A proline in a surface loop marks this site on the Defective in cullin neddylation protein from Neoptera, offering a ring to lean against and a backbone carbonyl for hydrogen bonding. Nonpolar helical residues and several acidic side chains fill out the surface. The binder is a nanobody, and both chains are numbered sequentially, without an antibody scheme.

Target: MMARKRRSTTEINTAENASVPKRRYTSAQRTHLEEMMVFNHKKCLSWYHKYTNDVGELGPEGMEKFCMDIGVDPEDLVMLVLAWKMSAKSMGYFSSAEWLKGLTELQCDSVKKLQSKLESLRLYFNDPLAFKSIYRYAYDFARDKDQRSMDIETAKLMLNLLLGKQWKLYTLFAKFIDQSKYRVINKDQWCNILEFSRSIATDLANYDIDGAWPVMLDEFVDWIKNSNS

Starting nanobody: AVQLQASGGGFVQPGGSLRLSCAASGFTSGIFYMNWFRQAPGKEREFVSEIRVSDGLTYYADSVKGRFTISRDNSKNTVYLQMNSLRAEDTATYYCAKTVRIPLTGVEIQYWGQGTQVTVSS

Here is the predicted structure of the unmutated complex.
């Protein structure tokens, strides 16, 4: 029987994995050691397998359960930071190698440990260099891997999440795109949208039409000027 | 809240035709699809057809290819399933669904309507 090509119906499975400590300490020593809790590779991998599907991969169904367990909305930008730490290749999926890479760096082998790190992960968006790195990473992460470019609907959603609060012209840009013939965004356009959002004044006074901006942004600037006349 | 209303079921003889409708209301963000699923008694719910709302791209289960056509009327927020050359094995409750793919995580959330019965018998 042929399964649906790009989606699967969600089913919830639970699994327990056990690790047996061998050491005994006094009550005070045990509490101190438990608070320090050394990262355990096997525990982290066992945790991953709570979210894997029939082929052993964490996909969209497992991602939903994972978000639920750590108390994170699936649209929360912290999930992009986590994917970035994992160097995850595709939206909706973590391989076991990606999972281990990111969570070893964070020293998180449990739900509780990761939950305690969520606020610090969100702070990466306050660092302009980290934000630029995450923003550029997001392009390849979110596009369909069989496509060289990001489809326009995915691009609009991702731009809203990444720039919608901080870029005053975002609503106008989204409207411009809706009225345009663009069906995809290439990576050069994607990266220059960020640079535009950071460097161009809301009144467009410092936009150089003869500069090195992509044609799309020249068109956006012209569109704003014509819409306001 | 997302609300889906499926209609158009009925009784039909083998070889006959029916057209199902699904009216959708409510806002969701994300990339979304409108789907038809069906469930015969004692069986798991199975995929029938899908249309991606952004560009109209369609997908069909092998068992219905060439016989069923999914289409949309964006002005009415309605999706249709034209079912031709119906067979007894098409007898099932048909469900309309909306599938939303959430950005960042790729989480898919499905919203289901009430089912409509299709019965194919002589």
């Amino acid at each position: 029987m042929m399964a649906r090509k790009r989606r699967s119906t969600t089913e919830i499975n639970t699994a327990e994995n056990a690790s047996v400590p061998k050491r005994r300490y006094t009550s005070a020593q045990r509490t101190h050691l438990e608070e320090m809790m050394v990262f355990n590779h096997k525990k982290c991998l066992s945790w991953y397998h709570k979210y894997t599907n029939d082929v052993g991969e964490l996909g969209p169904e497992g991602m939903e359960k994972f978000c639920m367990d750590i108390g994170v909305d699936p649209e929360d930008l912290v999930m992009l930071v986590l994917a970035w730490k994992m160097s995850a290749k595709s939206m909706g999926y973590f391989s076991s190698a990606e999972w281990l890479k990111g969570l070893t760096e964070l020293q998180c082998d449990s739900v509780k440990k990761l939950q305690s790190k969520l606020e610090s992960l969100r702070l990466y968006f306050n660092d302009p260099l980290a934000f630029k790195s995450i923003y550029r990473y997001a392009y390849d992460f979110a596009r369909d891997k069989d496509q060289r470019s990001m489809d326009i609907e995915t691009a609009k959603l991702m731009l809203n999440l990444l720039l919608g609060k901080q870029w005053k012209l975002y609503t106008l840009f989204a409207k411009f795109i809706d009225q345009s013939k663009y069906r995809v965004i290439n990576k050069d356009q994607w990266c220059n949208i960020l640079e535009f959002s950071r460097s161009i004044a809301t009144d467009l006074a410092n936009y150089d039409i003869d500069g090195a901006w992509p044609v799309m942004l020249d068109e956006f600037v012209d569109w704003i000027k014509n819409s306001n006349s | 809240a997302v609300q889906l209303q499926a209609s158009g079921g009925g009784f039909v003889q083998p070889g006959g035709s029916l057209r199902l409708s699904c009216a959708a209301s409510g806002f969701t963000s994300g990339i979304f699809y409108m789907n038809w699923f069906r469930q015969a008694p004692g069986k798991e719910r199975e995929f029938v057809s899908e249309i991606r709302v952004s560009d109209g791209l369609t997908y069909y289960a092998d068992s219905v290819k060439g016989r069923f056509t999914i289409s949309r009327d964006n002005s009415k927020n309605t999706v249709y399933l034209q079912m031709n050359s119906l067979r007894a094995e098409d007898t099932a409750t048909y469900y309309c669904a909306k599938t939303v793919r959430i950005p960042l995580t790729g989480v898919e959330i499905q919203y289901w309507g009430q089912g409509t019965q299709v019965t194919v018998s002589s």

All structures here are computed, and every verdict on binding is a prediction drawn from them, not a measurement. Each design modifies the baseline, the best sequence so far, which at the outset meets the target mainly through its CDR3 loop.

The first design, V107A, shortens a CDR3 valine that rests against the target's Met63, Glu64 and Pro74. Predicted affinity falls, and the valine stays. No reliable pose emerges, but alanine probably has too little reach to cover the same patch.

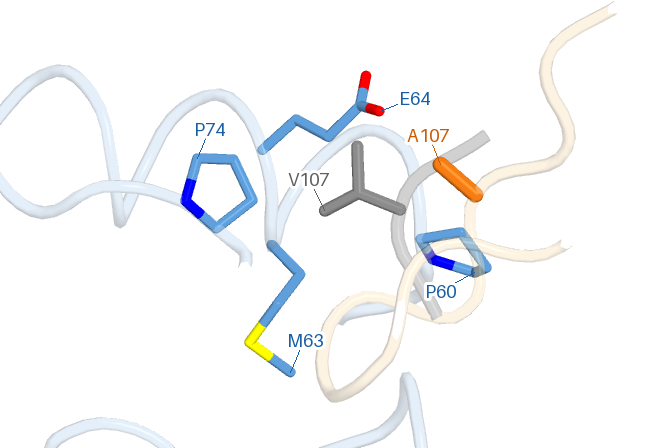
V107A, with the old side chain in gray, the new in orange, and target residues Pro60, Met63, Glu64 and Pro74 in blue. Each close-up shows one of several predicted models, with close polar atoms joined by dashes; the text follows the consensus of the predictions, so the two can differ.

T105N replaces a CDR3 threonine that touches the target's Met63, Pro74 and Met79 and hydrogen-bonds to the Pro74 backbone. The result is a large predicted loss, leaving the baseline unchanged. The variant cannot be placed with confidence. Asparagine can also donate a hydrogen bond, but its longer, more polar side chain may fit poorly beside the methionines.

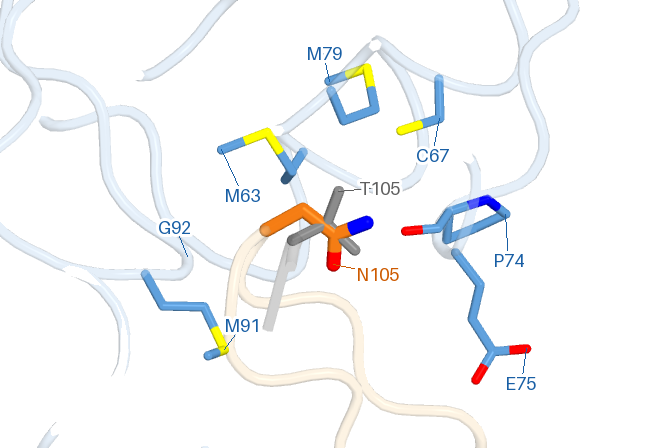
T105N laid onto the earlier pose, with target residues including Met63, Pro74 and Met79.

I31L+R52L alters a CDR1 isoleucine lying against the target's Thr154 and a CDR2 arginine with no steady partner. The pair is predicted to diminish binding and is dropped. Without a dependable pose, contacts cannot explain the loss, and neither replacement can be singled out.

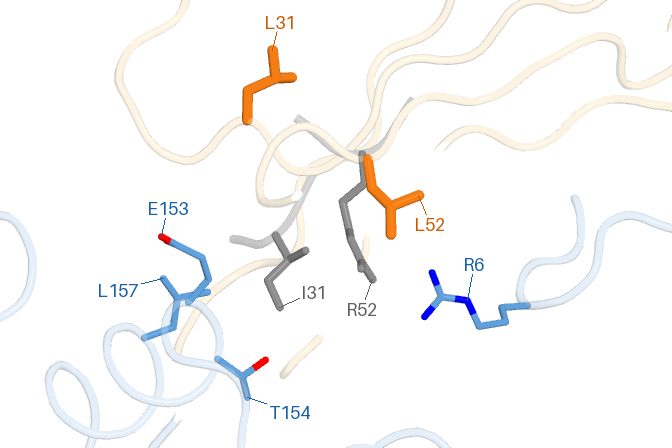
I31L+R52L laid onto the earlier pose, with target residues Arg6, Glu153, Thr154 and Leu157.

G30S+T105V adds a side chain to a CDR1 glycine that grazes the target's Leu157, and removes the hydroxyl with which the binder's Thr105 bonds to target Pro74. Predicted affinity falls, so neither is kept. The pose is uncertain. Losing the hydrogen bond is a plausible cause, although this design does not separate it from the effect of the serine.

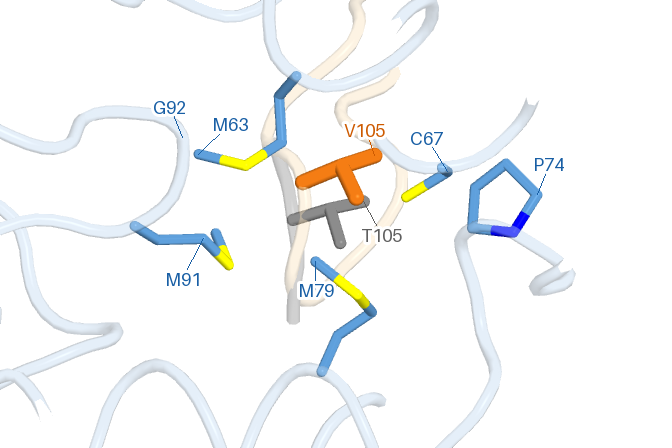
T105V, with target residues including Met63, Cys67, Pro74 and Met79.

R52K exchanges the unpartnered CDR2 arginine for lysine. This replacement is predicted to boost binding and enters the baseline. The pose shifts, and Lys52 forms salt bridges with the target's Asp144 and Asp151 and a hydrogen bond to its Thr154, while the binder's Arg101 settles against target Met91. Since the charge is unchanged, geometry is the likely reason: a compact ammonium group may fit between the aspartates where arginine's broad guanidinium does not.

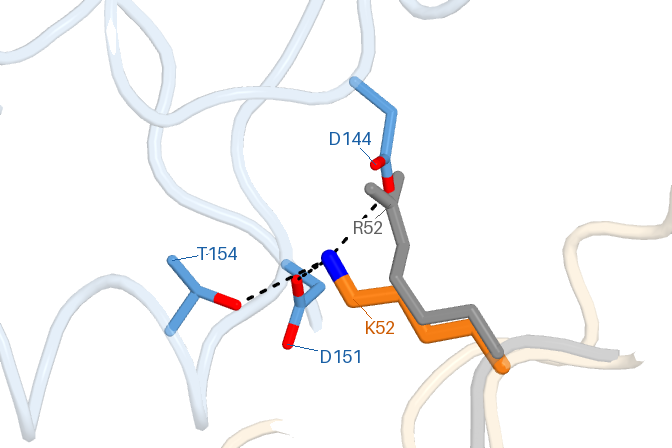
R52K, with the old binder laid onto the new pose beside target residues Asp144, Asp151 and Thr154.

I102V trims a carbon from a CDR3 isoleucine in contact with the target's Pro74 and Glu75. A predicted loss follows, and isoleucine is retained. Valine touches the same residues, so the contacts give no clear explanation, though it may cover them less fully.

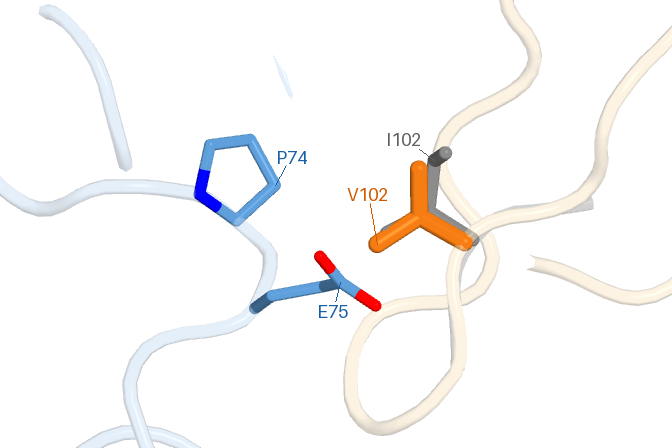
I102V beside target residues Pro74 and Glu75.

Y59V+L104F changes a CDR2 tyrosine that only brushes the target's Lys5, along with a CDR3 leucine seated among the target's Glu75, Leu77, Leu80, Met158 and Leu161. Predicted affinity rises, and both replacements are carried forward. In a shifted pose, Val59 has no steady partner, while Phe104 leaves Glu75, keeps the other contacts and reaches the target's Ala138, Phe141, Ala142 and Leu162. The binder's Pro103 gains target Met158, and its Thr105 loses target Met63. Fuller occupation of a hydrophobic pocket seems the likely cause, but the pair alone cannot establish that.

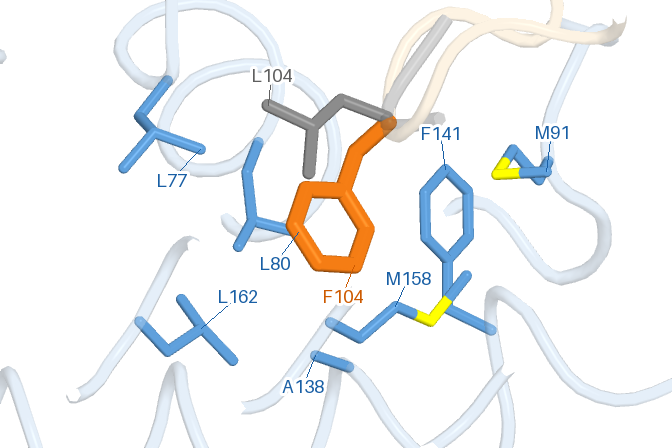
L104F, with target residues including Leu77, Leu80, Ala138, Phe141, Met158 and Leu162.

F104L takes the ring out of that pocket and restores leucine, leaving the binder's Val59 in place. The change is predicted to diminish binding, so Phe104 stays. Leucine resumes its former contacts and no longer reaches the target's Ala138, Phe141, Ala142 or Leu162, and the neighboring contact changes also reverse. This isolates a contribution from phenylalanine, probably through the extra nonpolar surface it buries.

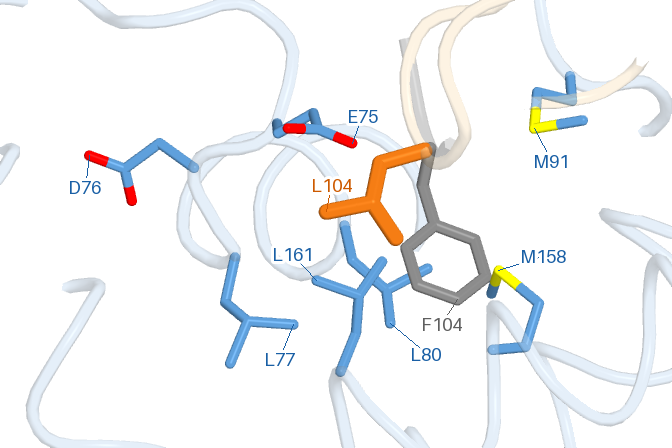
F104L, with target residues including Glu75, Leu77, Leu80, Met158 and Leu161.

S54N enlarges a CDR2 serine that hydrogen-bonds to the target's Asp151 and touches its Glu153. The outcome is a predicted loss, and the baseline stands. Asparagine keeps both interactions, but the binder's Leu57 loses target Gln147, its Asp55 moves off the like-charged target Asp151, and its Thr105 regains target Met63. These mixed changes do not settle the cause, though the added bulk may disturb how CDR2 sits.

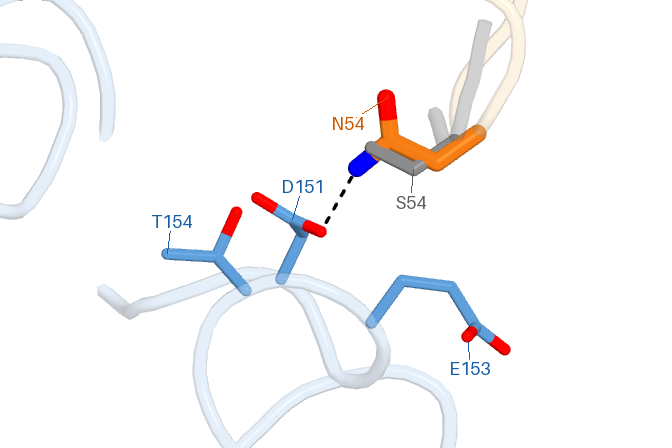
S54N beside target residues Asp151, Glu153 and Thr154.

F104R+T105E puts charges in place of the pocket phenylalanine and the adjacent threonine, which now touches the target's Pro74 and Met79, bonds to the Pro74 backbone, and shares a main-chain hydrogen bond with target Gly92. Predicted affinity falls sharply, and the design is set aside. No trustworthy pose is found. Stripping water from charged groups in nonpolar surroundings is probably costly, but the share of each replacement is unknown.

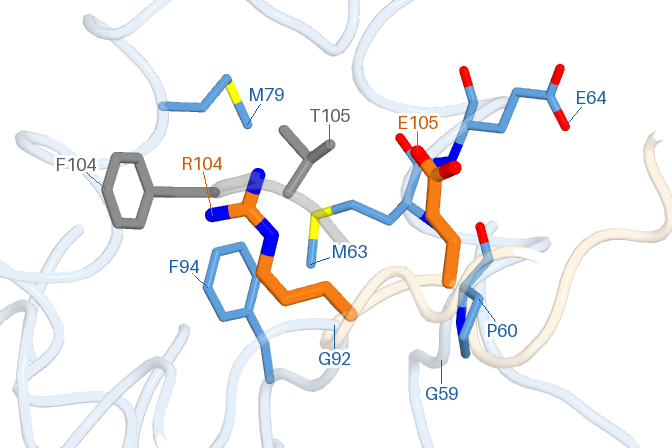
F104R+T105E laid onto the earlier pose, with target residues including Met63, Glu64, Met79 and Gly92.

F104W substitutes an indole for the phenyl ring that reaches the target's Ala138, Ala142 and Leu162. It is predicted to diminish binding greatly and is not kept. Tryptophan misses those residues and hydrogen-bonds to the backbone of target Pro74 and Asp76. The pose shifts, parting the binder's Ile31 from target Thr154 and breaking the salt bridges of its Lys52. The indole appears too large to seat as phenylalanine does, with consequences well beyond CDR3.

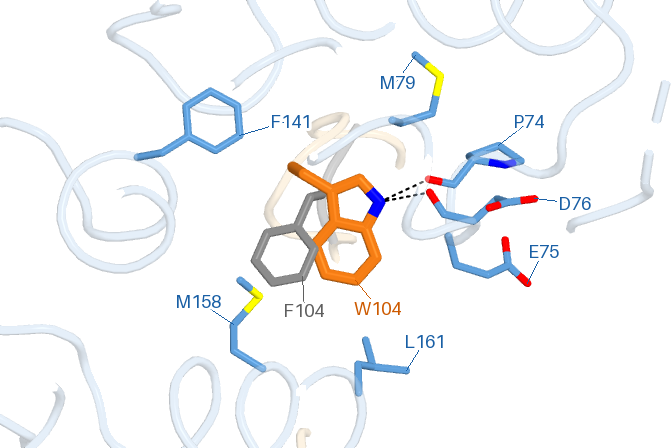
F104W, with target residues including Pro74, Asp76, Met79 and Phe141.

F104Y adds a hydroxyl to the same phenyl ring, which lies among the target's Leu80, Phe141 and Leu162. This brings a predicted loss, and phenylalanine remains. Tyrosine bonds to the backbone of target Glu75 and misses Ala138, Ala142 and Leu162. As the pose shifts, CDR1 picks up the target's Glu153, Lys156 and Leu157, but the binder's Ile31 contact and Lys52 salt bridges disappear. The hydroxyl presumably needs a polar partner and draws the ring away from the pocket's nonpolar interior.

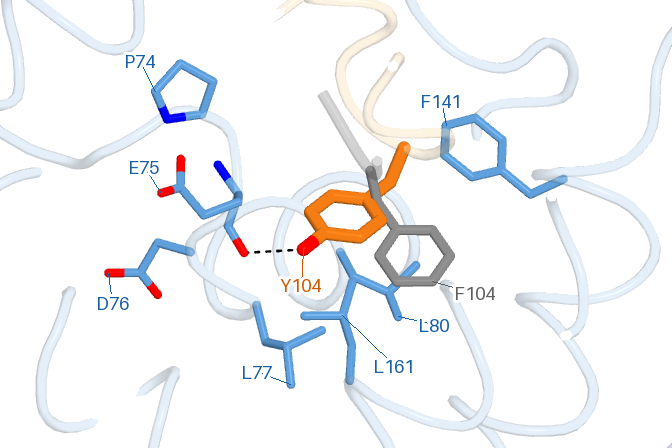
F104Y, with target residues including Glu75, Asp76, Leu77, Leu80 and Phe141.

L57R places arginine where a CDR2 leucine leans on the target's Gln147. A predicted gain makes this the new baseline. Arg57 keeps that contact, lies against the target's Asp144, and forms salt bridges with both Asp144 and Asp146. Its long hydrocarbon stem probably does the leucine's job while its charged tip complements the acidic loop.

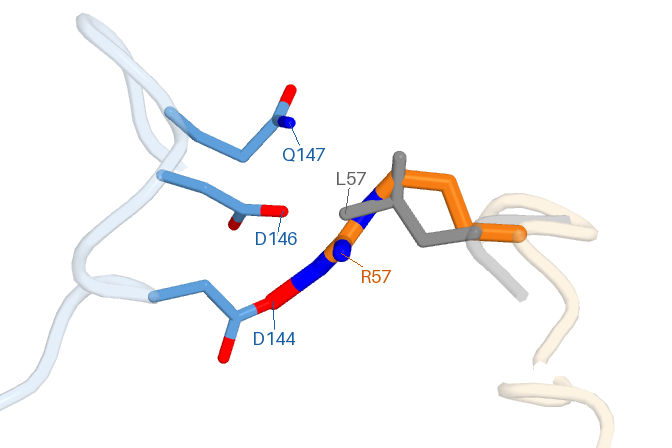
L57R beside target residues Asp144, Asp146 and Gln147.

T105V, now on its own, swaps hydroxyl for methyl in the threonine that bonds to the target's Pro74 backbone and sits by its Met79 and Gly92. Predicted affinity falls steeply, and threonine is kept. The variant has no reliable pose, but because valine is so similar in size and shape, the loss points to the hydroxyl and its hydrogen bond.

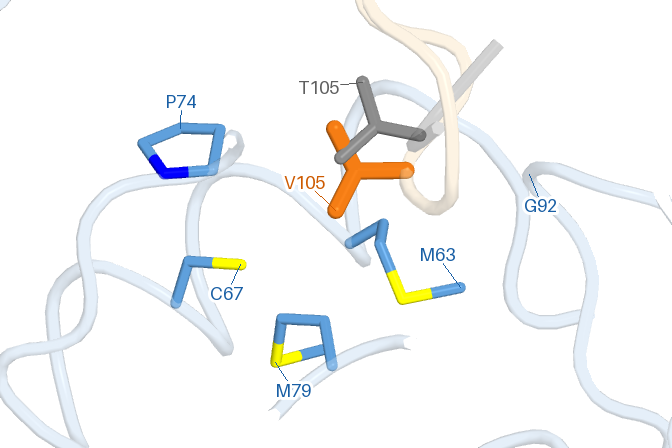
T105V beside target residues Met63, Cys67, Pro74, Met79 and Gly92.

The best design overall carries R52K+L57R+Y59V+L104F, a large predicted gain over the start.

Final nanobody: AVQLQASGGGFVQPGGSLRLSCAASGFTSGIFYMNWFRQAPGKEREFVSEIKVSDGRTVYADSVKGRFTISRDNSKNTVYLQMNSLRAEDTATYYCAKTVRIPFTGVEIQYWGQGTQVTVSS

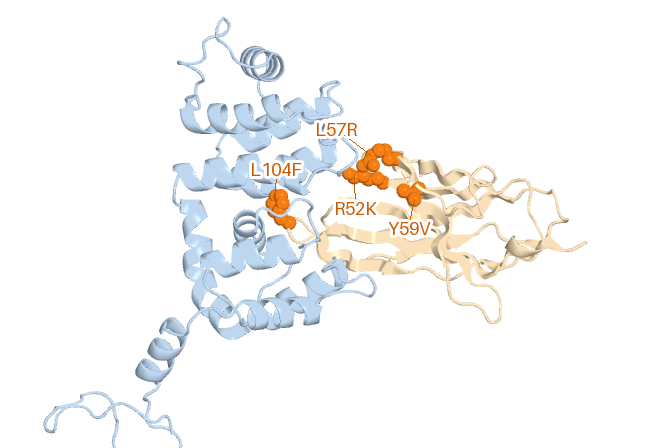
The final complex, with the target in pale blue, the binder in pale orange, and side chains that differ from the start as orange spheres.

Against this target, the predictions favor a closely fitted CDR3 supported by positive charge in CDR2. Binder position 104 does best with phenylalanine, large enough to fill the pocket around the target's Phe141 and free of polar groups. Position 105 calls for threonine, whose hydroxyl meets the backbone of target Pro74, while the binder's Ile102 and Val107 flank that proline with branched nonpolar side chains. In CDR2, lysine at 52 and arginine at 57 engage the target's Asp144, Asp146 and Asp151, and a small serine is preferred to asparagine at 54.

The predictions disfavor trimming the side chains at 102 or 107, removing or repositioning the hydrogen-bond donor at 105, and charging 104 and 105 together. Bulkier or more polar rings at 104 are also best avoided, since in the models their new hydrogen bonds come at the expense of pocket contacts and salt bridges elsewhere.